The target is a ferric siderophore reductase C-terminal domain-containing protein from Paenibacillus.

Target sequence: MNEFLRQEYKSKFDLHLEVPEGAVYSFAAAELAEEAGMRTFMEAYRPLMKALDHKAAGAYFGGYLSIMALAVQYSVTGFLCVPDFSLRNLHLHLVPADGYCRIAFSLREWGMVQAPADEPGRKAWRNEVLTSFYQNTAGPLIRMASQVSGLSPGEIWGQLPTKFNYYAEAFAAELTDPLLLRRLEEDYAYLKDELPAAVFGMPRNPFQVKIRRTESLTDPQQTVQLRNRCCMYYRTEGGRLCYTCPRMKEEERSARREEFRAERAAAGE

Starting minibinder sequence: MRKIRIRRLKKSPDGNDVYSSFNNIIVEYRKKENRWYVFNDRFGLRYLLFSLKGKKYTPRSVARLAEFYI

The two are predicted to dock like this:
């Protein structure tokens, strides 16, 4: 058990060896793959995250689960070793904070599987690890979250590409080794372009999305990505459409830019 | 306009001041860059929303600007 890796999983992915401080409810992921367990989870979670309906809780579940999907991706690409992300080993914890509730994760056991030393072997191992995670862990959880929340599986799966596209650039910016940079690009291309739709239980691979962009809130000469699917913040207490929400009409987005820039000018005085 | 709540958090590993506000907004002032960073922590990872250069801002004024984002 490597203390460096423990700190990396905790700091990058909110993935803990033990129940995180402040947790008020804890669930084995295997419980959440069953209707009764997922209902109990959503009943506890919805008021803590202040959802106005169950669909918002479904979207948020997908948003937090995307963190574990990133952890798996970075394990096969960056760390070259992976812990057991199976339903029987993965645990979810509700950790309230001021104005929201975080879903943090832990593993019951921290057995690490090392990548094969050769690149063809590593790629075969990567393919198996990604297939198993999406088919046997993420898929059952997302299907059950969809069934219980009433939010479609496509909308819940759709939370993952937004997270990946943002963090693919962030992780790449930390690397100077050309082999690691190539591996990052190739492994994400495998996930997007080669992993079959059937692995996700979907008509199409959820990562095969068109990236849309809009003018930056702060700089008219820059653009930012729109979210792939609405995060459903507007269905929480006090919520509204986020600036990068795909549901927002461009007239409203333009008004947000004008208001931001006016407020920024006033604040700078 | 609503009153913006600001709570000081533990400093960053690099020693920068960090604050929390409404709706999982995290504000960090990075003094070496003279720049305010605004993150949303709603989904467990700090997601950069925008940044602003200058000492003239405060944690509250920066958090207020985040209302136009999220």
């Amino acid at each position: 058990m490597n203390e460096f890796l423990r700190q990396e999983y905790k700091s990058k992915f909110d993935l803990h060896l033990e129940v995180p401080e402040g947790a008020v409810y804890s669930f084995a992921a295997a419980e959440l793959a069953e209707e009764a367990g997922m209902r109990t989870f959503m009943e506890a979670y919805r008021p803590l995250m202040k959802a106005l309906d169950h669909k918002a809780a479904g979207a948020y579940f997908g948003g937090y689960l995307s963190i574990m999907a990133l952890a798996v991706q970075y394990s096969v690409t960056g760390f070259l070793c992976v812990p057991d992300f199976s339903l029987r080993n993965l645990h979810l914890h509700l950790v309230p904070a001021d104005g929201y509730c975080r879903i943090a994760f832990s593993l019951r056991e921290w057995g690490m599987v090392q990548a094969p030393a050769d690149e063809p072997g590593r790629k075969a191992w990567r393919n198996e690890v990604l297939t198993s995670f999406y088919q046997n862990t993420a898929g059952p959880l997302i299907r059950m979250a969809s069934q219980v929340s009433g939010l479609s599986p496509g909308e819940i799966w759709g939370q993952l590409p937004t997270k990946f596209n943002y963090y693919a650039e962030a992780f790449a910016a930390e690397l100077t080794d050309p082999l690691l940079l190539r591996r990052l690009e190739e492994d994400y291309a495998y996930l997007k372009d080669e992993l079959p739709a059937a692995v996700f239980g979907m008509p199409r691979n959820p990562f095969q999305v068109k990236i849309r962009r809009t003018e930056s809130l702060t700089d008219p000469q820059q653009t930012v990505q729109l979210r792939n699917r609405c995060c459903m913040y507007y269905r929480t207490e006090g919520g509204r459409l986020c600036y990068t929400c795909p549901r927002m009409k461009e007239e409203e987005r333009s008004a947000r830019r004008e208001e931001f820039r006016a407020e920024r000018a006033a604040a700078g005085e | 306009m609503r009153k913006i709540r600001i709570r000081r958090l533990k400093k960053s590993p690099d020693g920068n001041d960090v604050y929390s506000s409404f709706n999982n907004i995290i504000v960090e002032y990075r003094k070496k860059e003279n720049r305010w960073y605004v993150f949303n922590d709603r989904f467990g990872l700090r997601y950069l929303l925008f940044s602003l250069k200058g000492k003239k801002y405060t944690p509250r004024s920066v958090a207020r600007l985040a209302e136009f984002y999220i």

Every structure and binding effect described here is a computational prediction, not a measurement.

## Design 1: positions 24, 43, 67 and 69

With Asn24→Phe/Phe43→Ile/Glu67→Tyr/Tyr69→Ile, predicted binding moves downward from the starting design, which remains the incumbent, or best design so far.

In a binder loop, Phe43 rests against the target's Tyr60, Gly63, Tyr64 and Cys231. Isoleucine gives this up for a backbone hydrogen bond to target Lys163. In the binder's helix, Ile69 keeps a backbone bond to target Tyr243 but stops packing against that residue and Thr244. Losing these broad aromatic surfaces plausibly outweighs the new side-chain contact between binder Tyr67 and target Arg240.

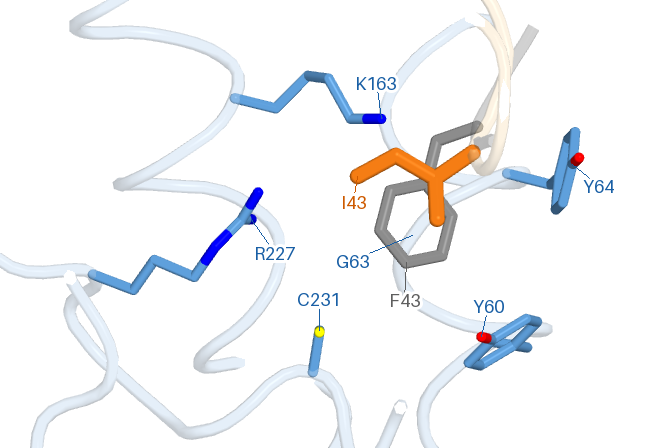
Phe43→Ile near target Tyr60, Tyr64, Lys163 and Cys231, with the old side chain gray, the new one orange and target residues blue. Only one of the repeated predictions is pictured each time, with dashes for its possible hydrogen bonds; some don't hold up in repeat predictions, and the text doesn't count them.

## Design 2: positions 23 and 68

The predicted binding outlook for Asn23→Gly/Phe68→Tyr is negative, so the incumbent stays.

The binder's loop residue Asn23 lies against target Tyr233 and hydrogen-bonds to it, whereas glycine, lacking a side chain, hardly reaches it. Binder Tyr68 preserves the old ring's packing against the target helix bearing Glu259, Phe260 and Glu263. Glycine is therefore the likelier cause, although binder Tyr57 and Leu65 also lose their packing against target Arg264.

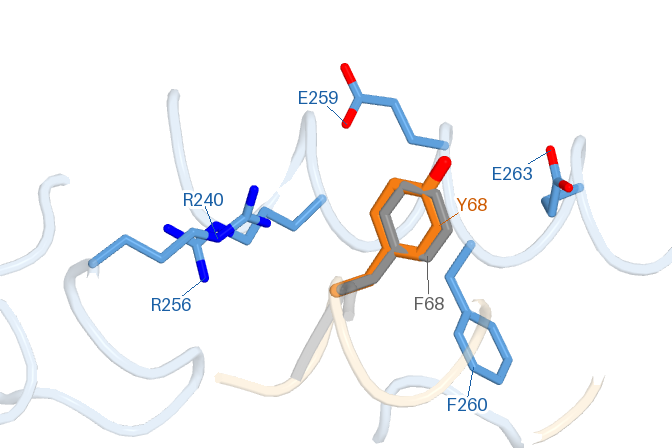
Phe68→Tyr beside target Glu259, Phe260 and Glu263.

## Design 3: positions 7, 42, 47 and 48

Arg7→His/Arg42→Phe/Tyr47→Ile/Leu48→Val is predicted to yield a looser binder and is set aside.

The clearest change is at loop position 42, where phenylalanine still meets target Tyr233 but loses the packing against target Tyr60 and the backbone hydrogen bond to target Tyr64. These losses may explain the decline, since the binder's strand residues 47 and 48 both keep their contacts with target Tyr166, and residue 7 stays peripheral.

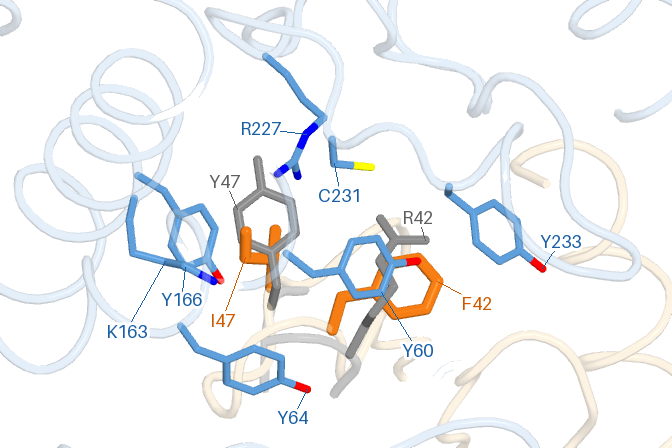
Arg42→Phe/Tyr47→Ile with target Tyr60, Tyr64, Tyr166 and Tyr233.

## Design 4: positions 56 and 64

For Lys56→Tyr/Arg64→Val, the computed direction of binding is downward, and the starting design stands.

The binder's loop residue Lys56 leans on target Gly268, which tyrosine only grazes. In the binder's helix, valine makes more contact with target Glu263 than arginine does. Both substitutions remove positive charge, but these small contact changes do not clearly explain the result.

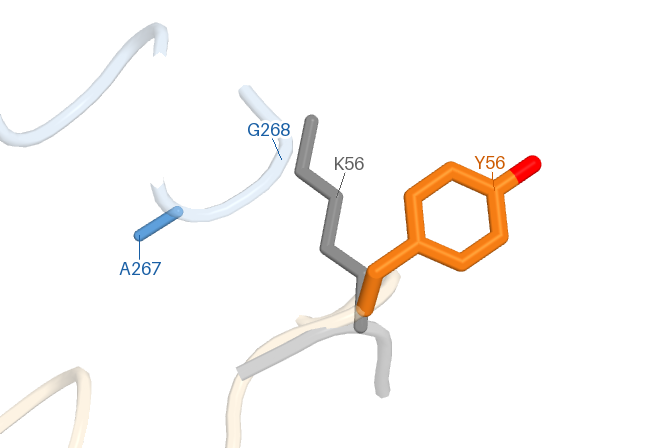
Lys56→Tyr near target Ala267 and Gly268.

## Design 5: positions 45, 47, 67 and 68

Leu45→Asp/Tyr47→Gln/Glu67→Gln/Phe68→Tyr has a positive predicted binding outlook and becomes the incumbent.

The binder's loop residue Leu45 makes hydrophobic contact with the target's Phe13, Ile67 and Tyr167. Aspartate stays against Tyr167, hydrogen-bonds to it and forms a salt bridge with target Lys163. Binder Tyr68 retains the ring packing and adds a hydrogen bond to target Glu263, while both glutamines preserve existing contacts. Elsewhere, binder Arg2 gains hydrogen bonds to target Tyr233 and Gly238, though it nears the like-charged Arg240. Better polar pairing probably helps, but no single substitution can take the credit.

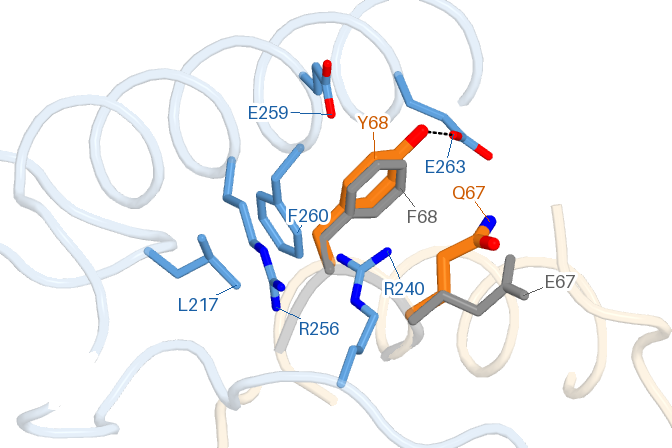
Phe68→Tyr/Glu67→Gln with target Arg240, Glu259, Phe260 and Glu263.

## Design 6: positions 48 and 50

Applied to the new incumbent, Leu48→Phe/Phe50→Ile yields roughly equivalent predicted binding and is not kept.

Both positions lie in one binder strand. Residue 48 bonds to target Tyr166 through its backbone, which phenylalanine also supplies, and Ile50 meets target Thr218 and Phe260 as the ring does. A hydrophobic side chain may suffice at 50.

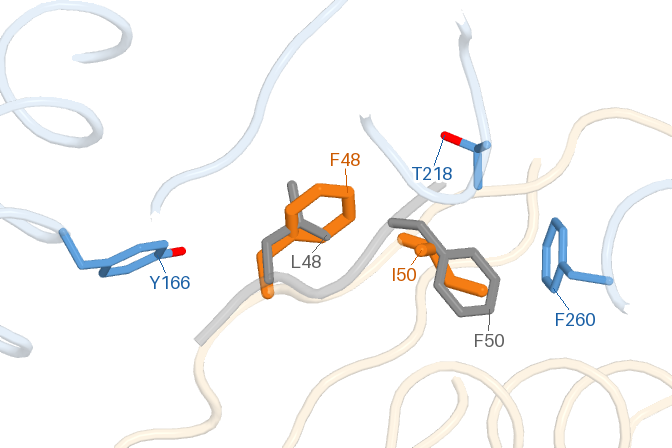
Leu48→Phe/Phe50→Ile with target Tyr166, Thr218 and Phe260.

## Design 7: positions 43, 45, 57 and 64

Phe43→Met/Asp45→Gln/Tyr57→Lys/Arg64→Asn sends predicted binding sharply downward, leaving the incumbent in place.

The variant cannot be placed reliably on the target, so its contacts are unknown. It lacks both the ring that sits against target Tyr60 and Tyr64 and the negative charge that pairs with target Lys163. Removing them together may undermine the binder's loop, though the other substitutions could contribute.

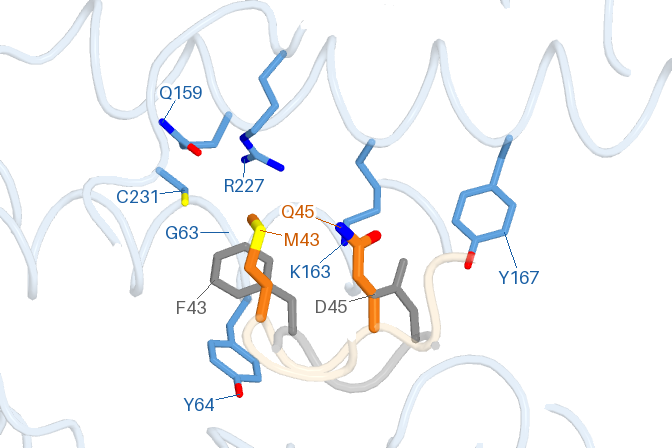
Phe43→Met/Asp45→Gln, laid onto the incumbent's pose, near target Tyr64, Lys163 and Tyr167.

## Design 8: positions 2, 43, 65 and 69

The computed binding outlook for Arg2→Glu/Phe43→Asn/Leu65→Arg/Tyr69→Phe is strongly negative, and nothing carries forward.

Again, no dependable bound arrangement emerges. In the incumbent, helix residue Leu65 nestles against target Phe260, Glu263 and Arg264, so arginine would bring positive charge near another arginine. With the binder's Phe43 ring also gone, separate parts of the interface may fail together.

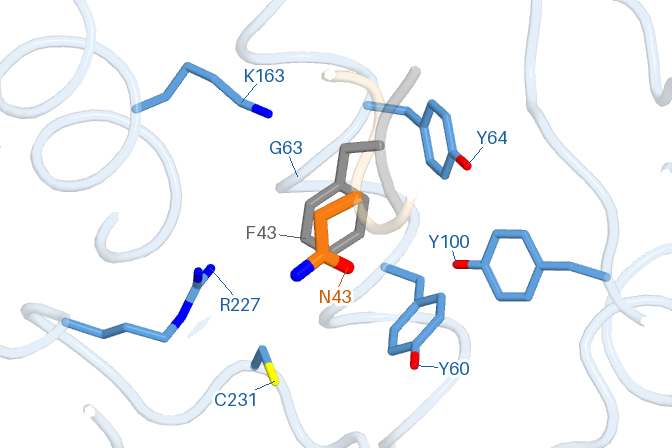
Phe43→Asn with target Tyr60, Gly63, Tyr64 and Cys231.

## Design 9: positions 4, 23, 45 and 67

Ile4→Val/Asn23→Asp/Asp45→Pro/Gln67→Leu is expected to bind about as well as the incumbent, which stays.

Binder Asp23, similar in shape to asparagine, preserves the contacts with target Tyr233. Pro45 gives up the salt bridge but keeps a backbone bond to target Tyr167 and settles against the target's Ser11 through Asp14, which may compensate. Binder Leu67 loses the backbone bond to target Arg240, while position 4 has no consistent contact either way.

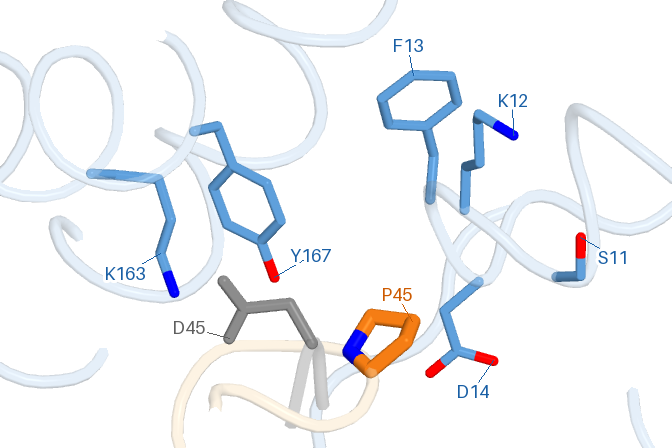
Asp45→Pro with target Ser11 through Asp14, Lys163 and Tyr167.

## Design 10: positions 43 and 48

With Phe43→Glu/Leu48→Trp, predicted binding shows no clear movement, and the incumbent holds.

Glutamate abandons the ring's packing but forms salt bridges with target Lys163 and Arg227. This site offers both aromatic and positively charged partners, so charge pairing may stand in for packing, an option that isoleucine lacks. Binder Trp48 maintains the backbone bond to target Tyr166.

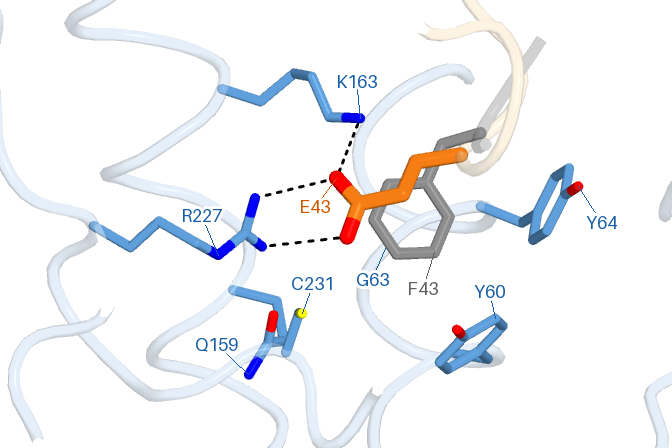
Phe43→Glu among target Tyr60, Tyr64, Lys163 and Arg227.

## Design 11: positions 21 and 22

For Ser21→Thr/Phe22→Pro, the predicted binding outlook is positive, and both substitutions join the incumbent.

These positions sit where a binder strand gives way to a loop. Neither old residue consistently meets the target, and the new ones only brush its loop around Asp98. The gains appear elsewhere: binder Arg5 forms a salt bridge with Asp98, binder Arg7 packs against it, and binder Met1 reaches target Glu263, although Arg2 loses its hydrogen bonds. Proline restricts backbone motion, so the pair may help by positioning other residues.

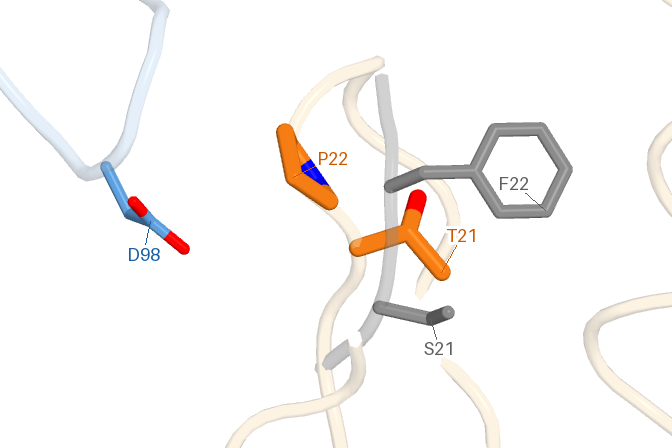
Ser21→Thr/Phe22→Pro near target Asp98.

## Design 12: positions 24 and 47

Asn24→Gly/Gln47→Met yields a binder computed to be comparable to the incumbent and is not adopted.

Both are strand positions. Glycine surrenders most of the contact with target Tyr100, while methionine keeps target Tyr166 and also reaches Lys163. Binder Asp41 gains a hydrogen bond to Tyr100, so gains and losses may cancel.

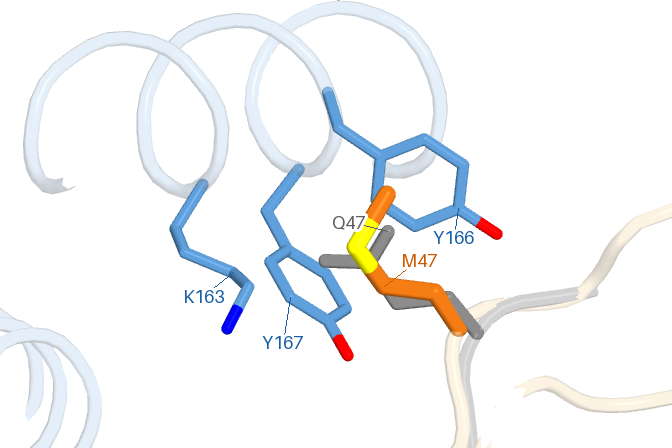
Gln47→Met beside target Lys163, Tyr166 and Tyr167.

## Design 13: positions 2 and 68

Under Arg2→Gln/Tyr68→Ser, modelled binding moves downward, so the incumbent remains.

Serine keeps the backbone bond to target Arg256 and contact with Phe260, but loses the packing against Glu259 and Glu263 and the hydrogen bond to the latter. A hydroxyl without the ring's reach seems insufficient. Binder Gln2 removes a like-charge encounter with target Arg240, but any benefit does not rescue the pair.

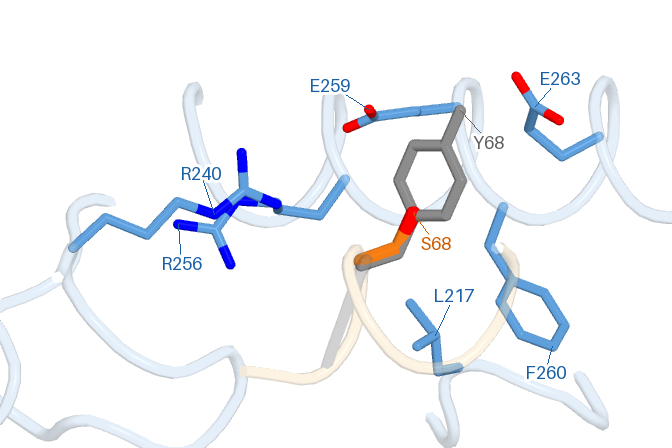
Tyr68→Ser with target Arg256, Glu259, Phe260 and Glu263.

## Design 14: positions 42 and 52

The predicted binding outlook for Arg42→Trp/Leu52→Trp is neutral, and neither substitution is retained.

Unlike phenylalanine in design 3, binder Trp42 preserves both the packing against target Tyr60 and the backbone bond to target Tyr64, suggesting that these matter more than charge. Strand residue Trp52 adds contact with target Thr218, Phe260 and Arg264. Losses elsewhere, including binder Arg7's salt bridge to target Asp98, may offset that gain.

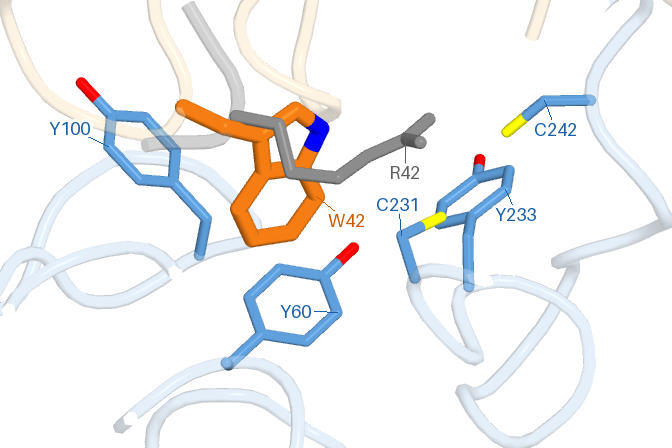
Arg42→Trp near target Tyr60, Cys231 and Tyr233.

## Design 15: positions 42, 47, 48 and 68

Arg42→Phe/Gln47→Ile/Leu48→Ser/Tyr68→Phe is predicted to give a looser binder and is dropped.

Binder Phe42 again loses the contacts with target Tyr60 and Tyr64. Ser48 no longer holds target Tyr166, a hint that even backbone bonds can depend on side chains. Phe68 keeps its packing but has no hydroxyl to offer target Glu263. Any of these losses could contribute, despite binder Ile47's broader contact with the target.

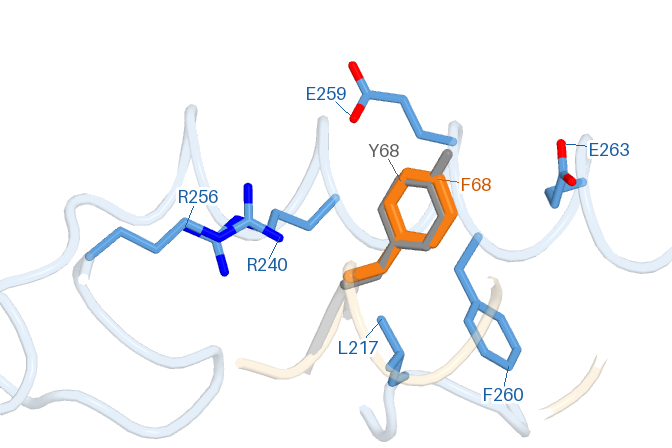
Tyr68→Phe beside target Glu259, Phe260 and Glu263.

## What the predictions favor

Design 11 is the best overall, carrying Ser21→Thr/Phe22→Pro/Leu45→Asp/Tyr47→Gln/Glu67→Gln/Phe68→Tyr. Its predicted binding is far better than the starting design's, and its interface is modelled with confidence.

Final sequence: MRKIRIRRLKKSPDGNDVYSTPNNIIVEYRKKENRWYVFNDRFGDRQLLFSLKGKKYTPRSVARLAQYYI

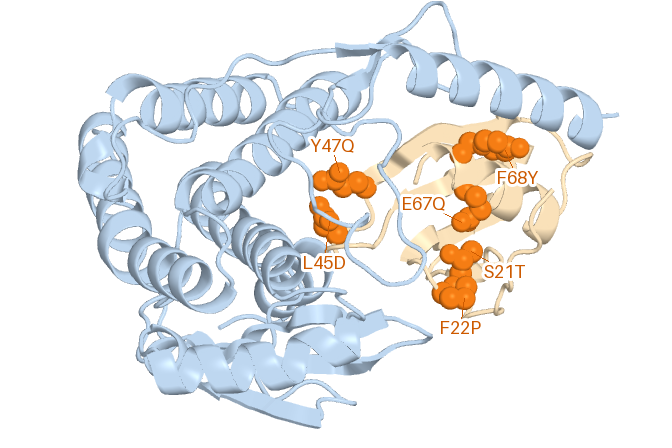
The final complex, with the target pale blue, the binder pale orange and side chains that differ from the start as orange spheres.

In the binder's central loop, the predictions favor arginine or tryptophan at 42 against target Tyr60, phenylalanine at 43 for packing or glutamate for charge pairing, and aspartate at 45 beside target Lys163, with proline tolerated. The following strand suits hydrophobic residues at 48 and 50, with the backbone bond to target Tyr166 intact.

In the binder's helix, they favor Leu65 and Tyr68 against target Phe260 and Glu263, and Tyr69 against target Tyr243. Elsewhere they favor asparagine or aspartate at 23 to bond with target Tyr233, and the Thr21/Pro22 pair, with binder Arg5 and Arg7 engaging target Asp98.

They argue against glycine at 23, phenylalanine at 42, serine at 68, and removing the ring at 43 without supplying a negative charge. Because every design combines substitutions, each of these preferences remains an inference.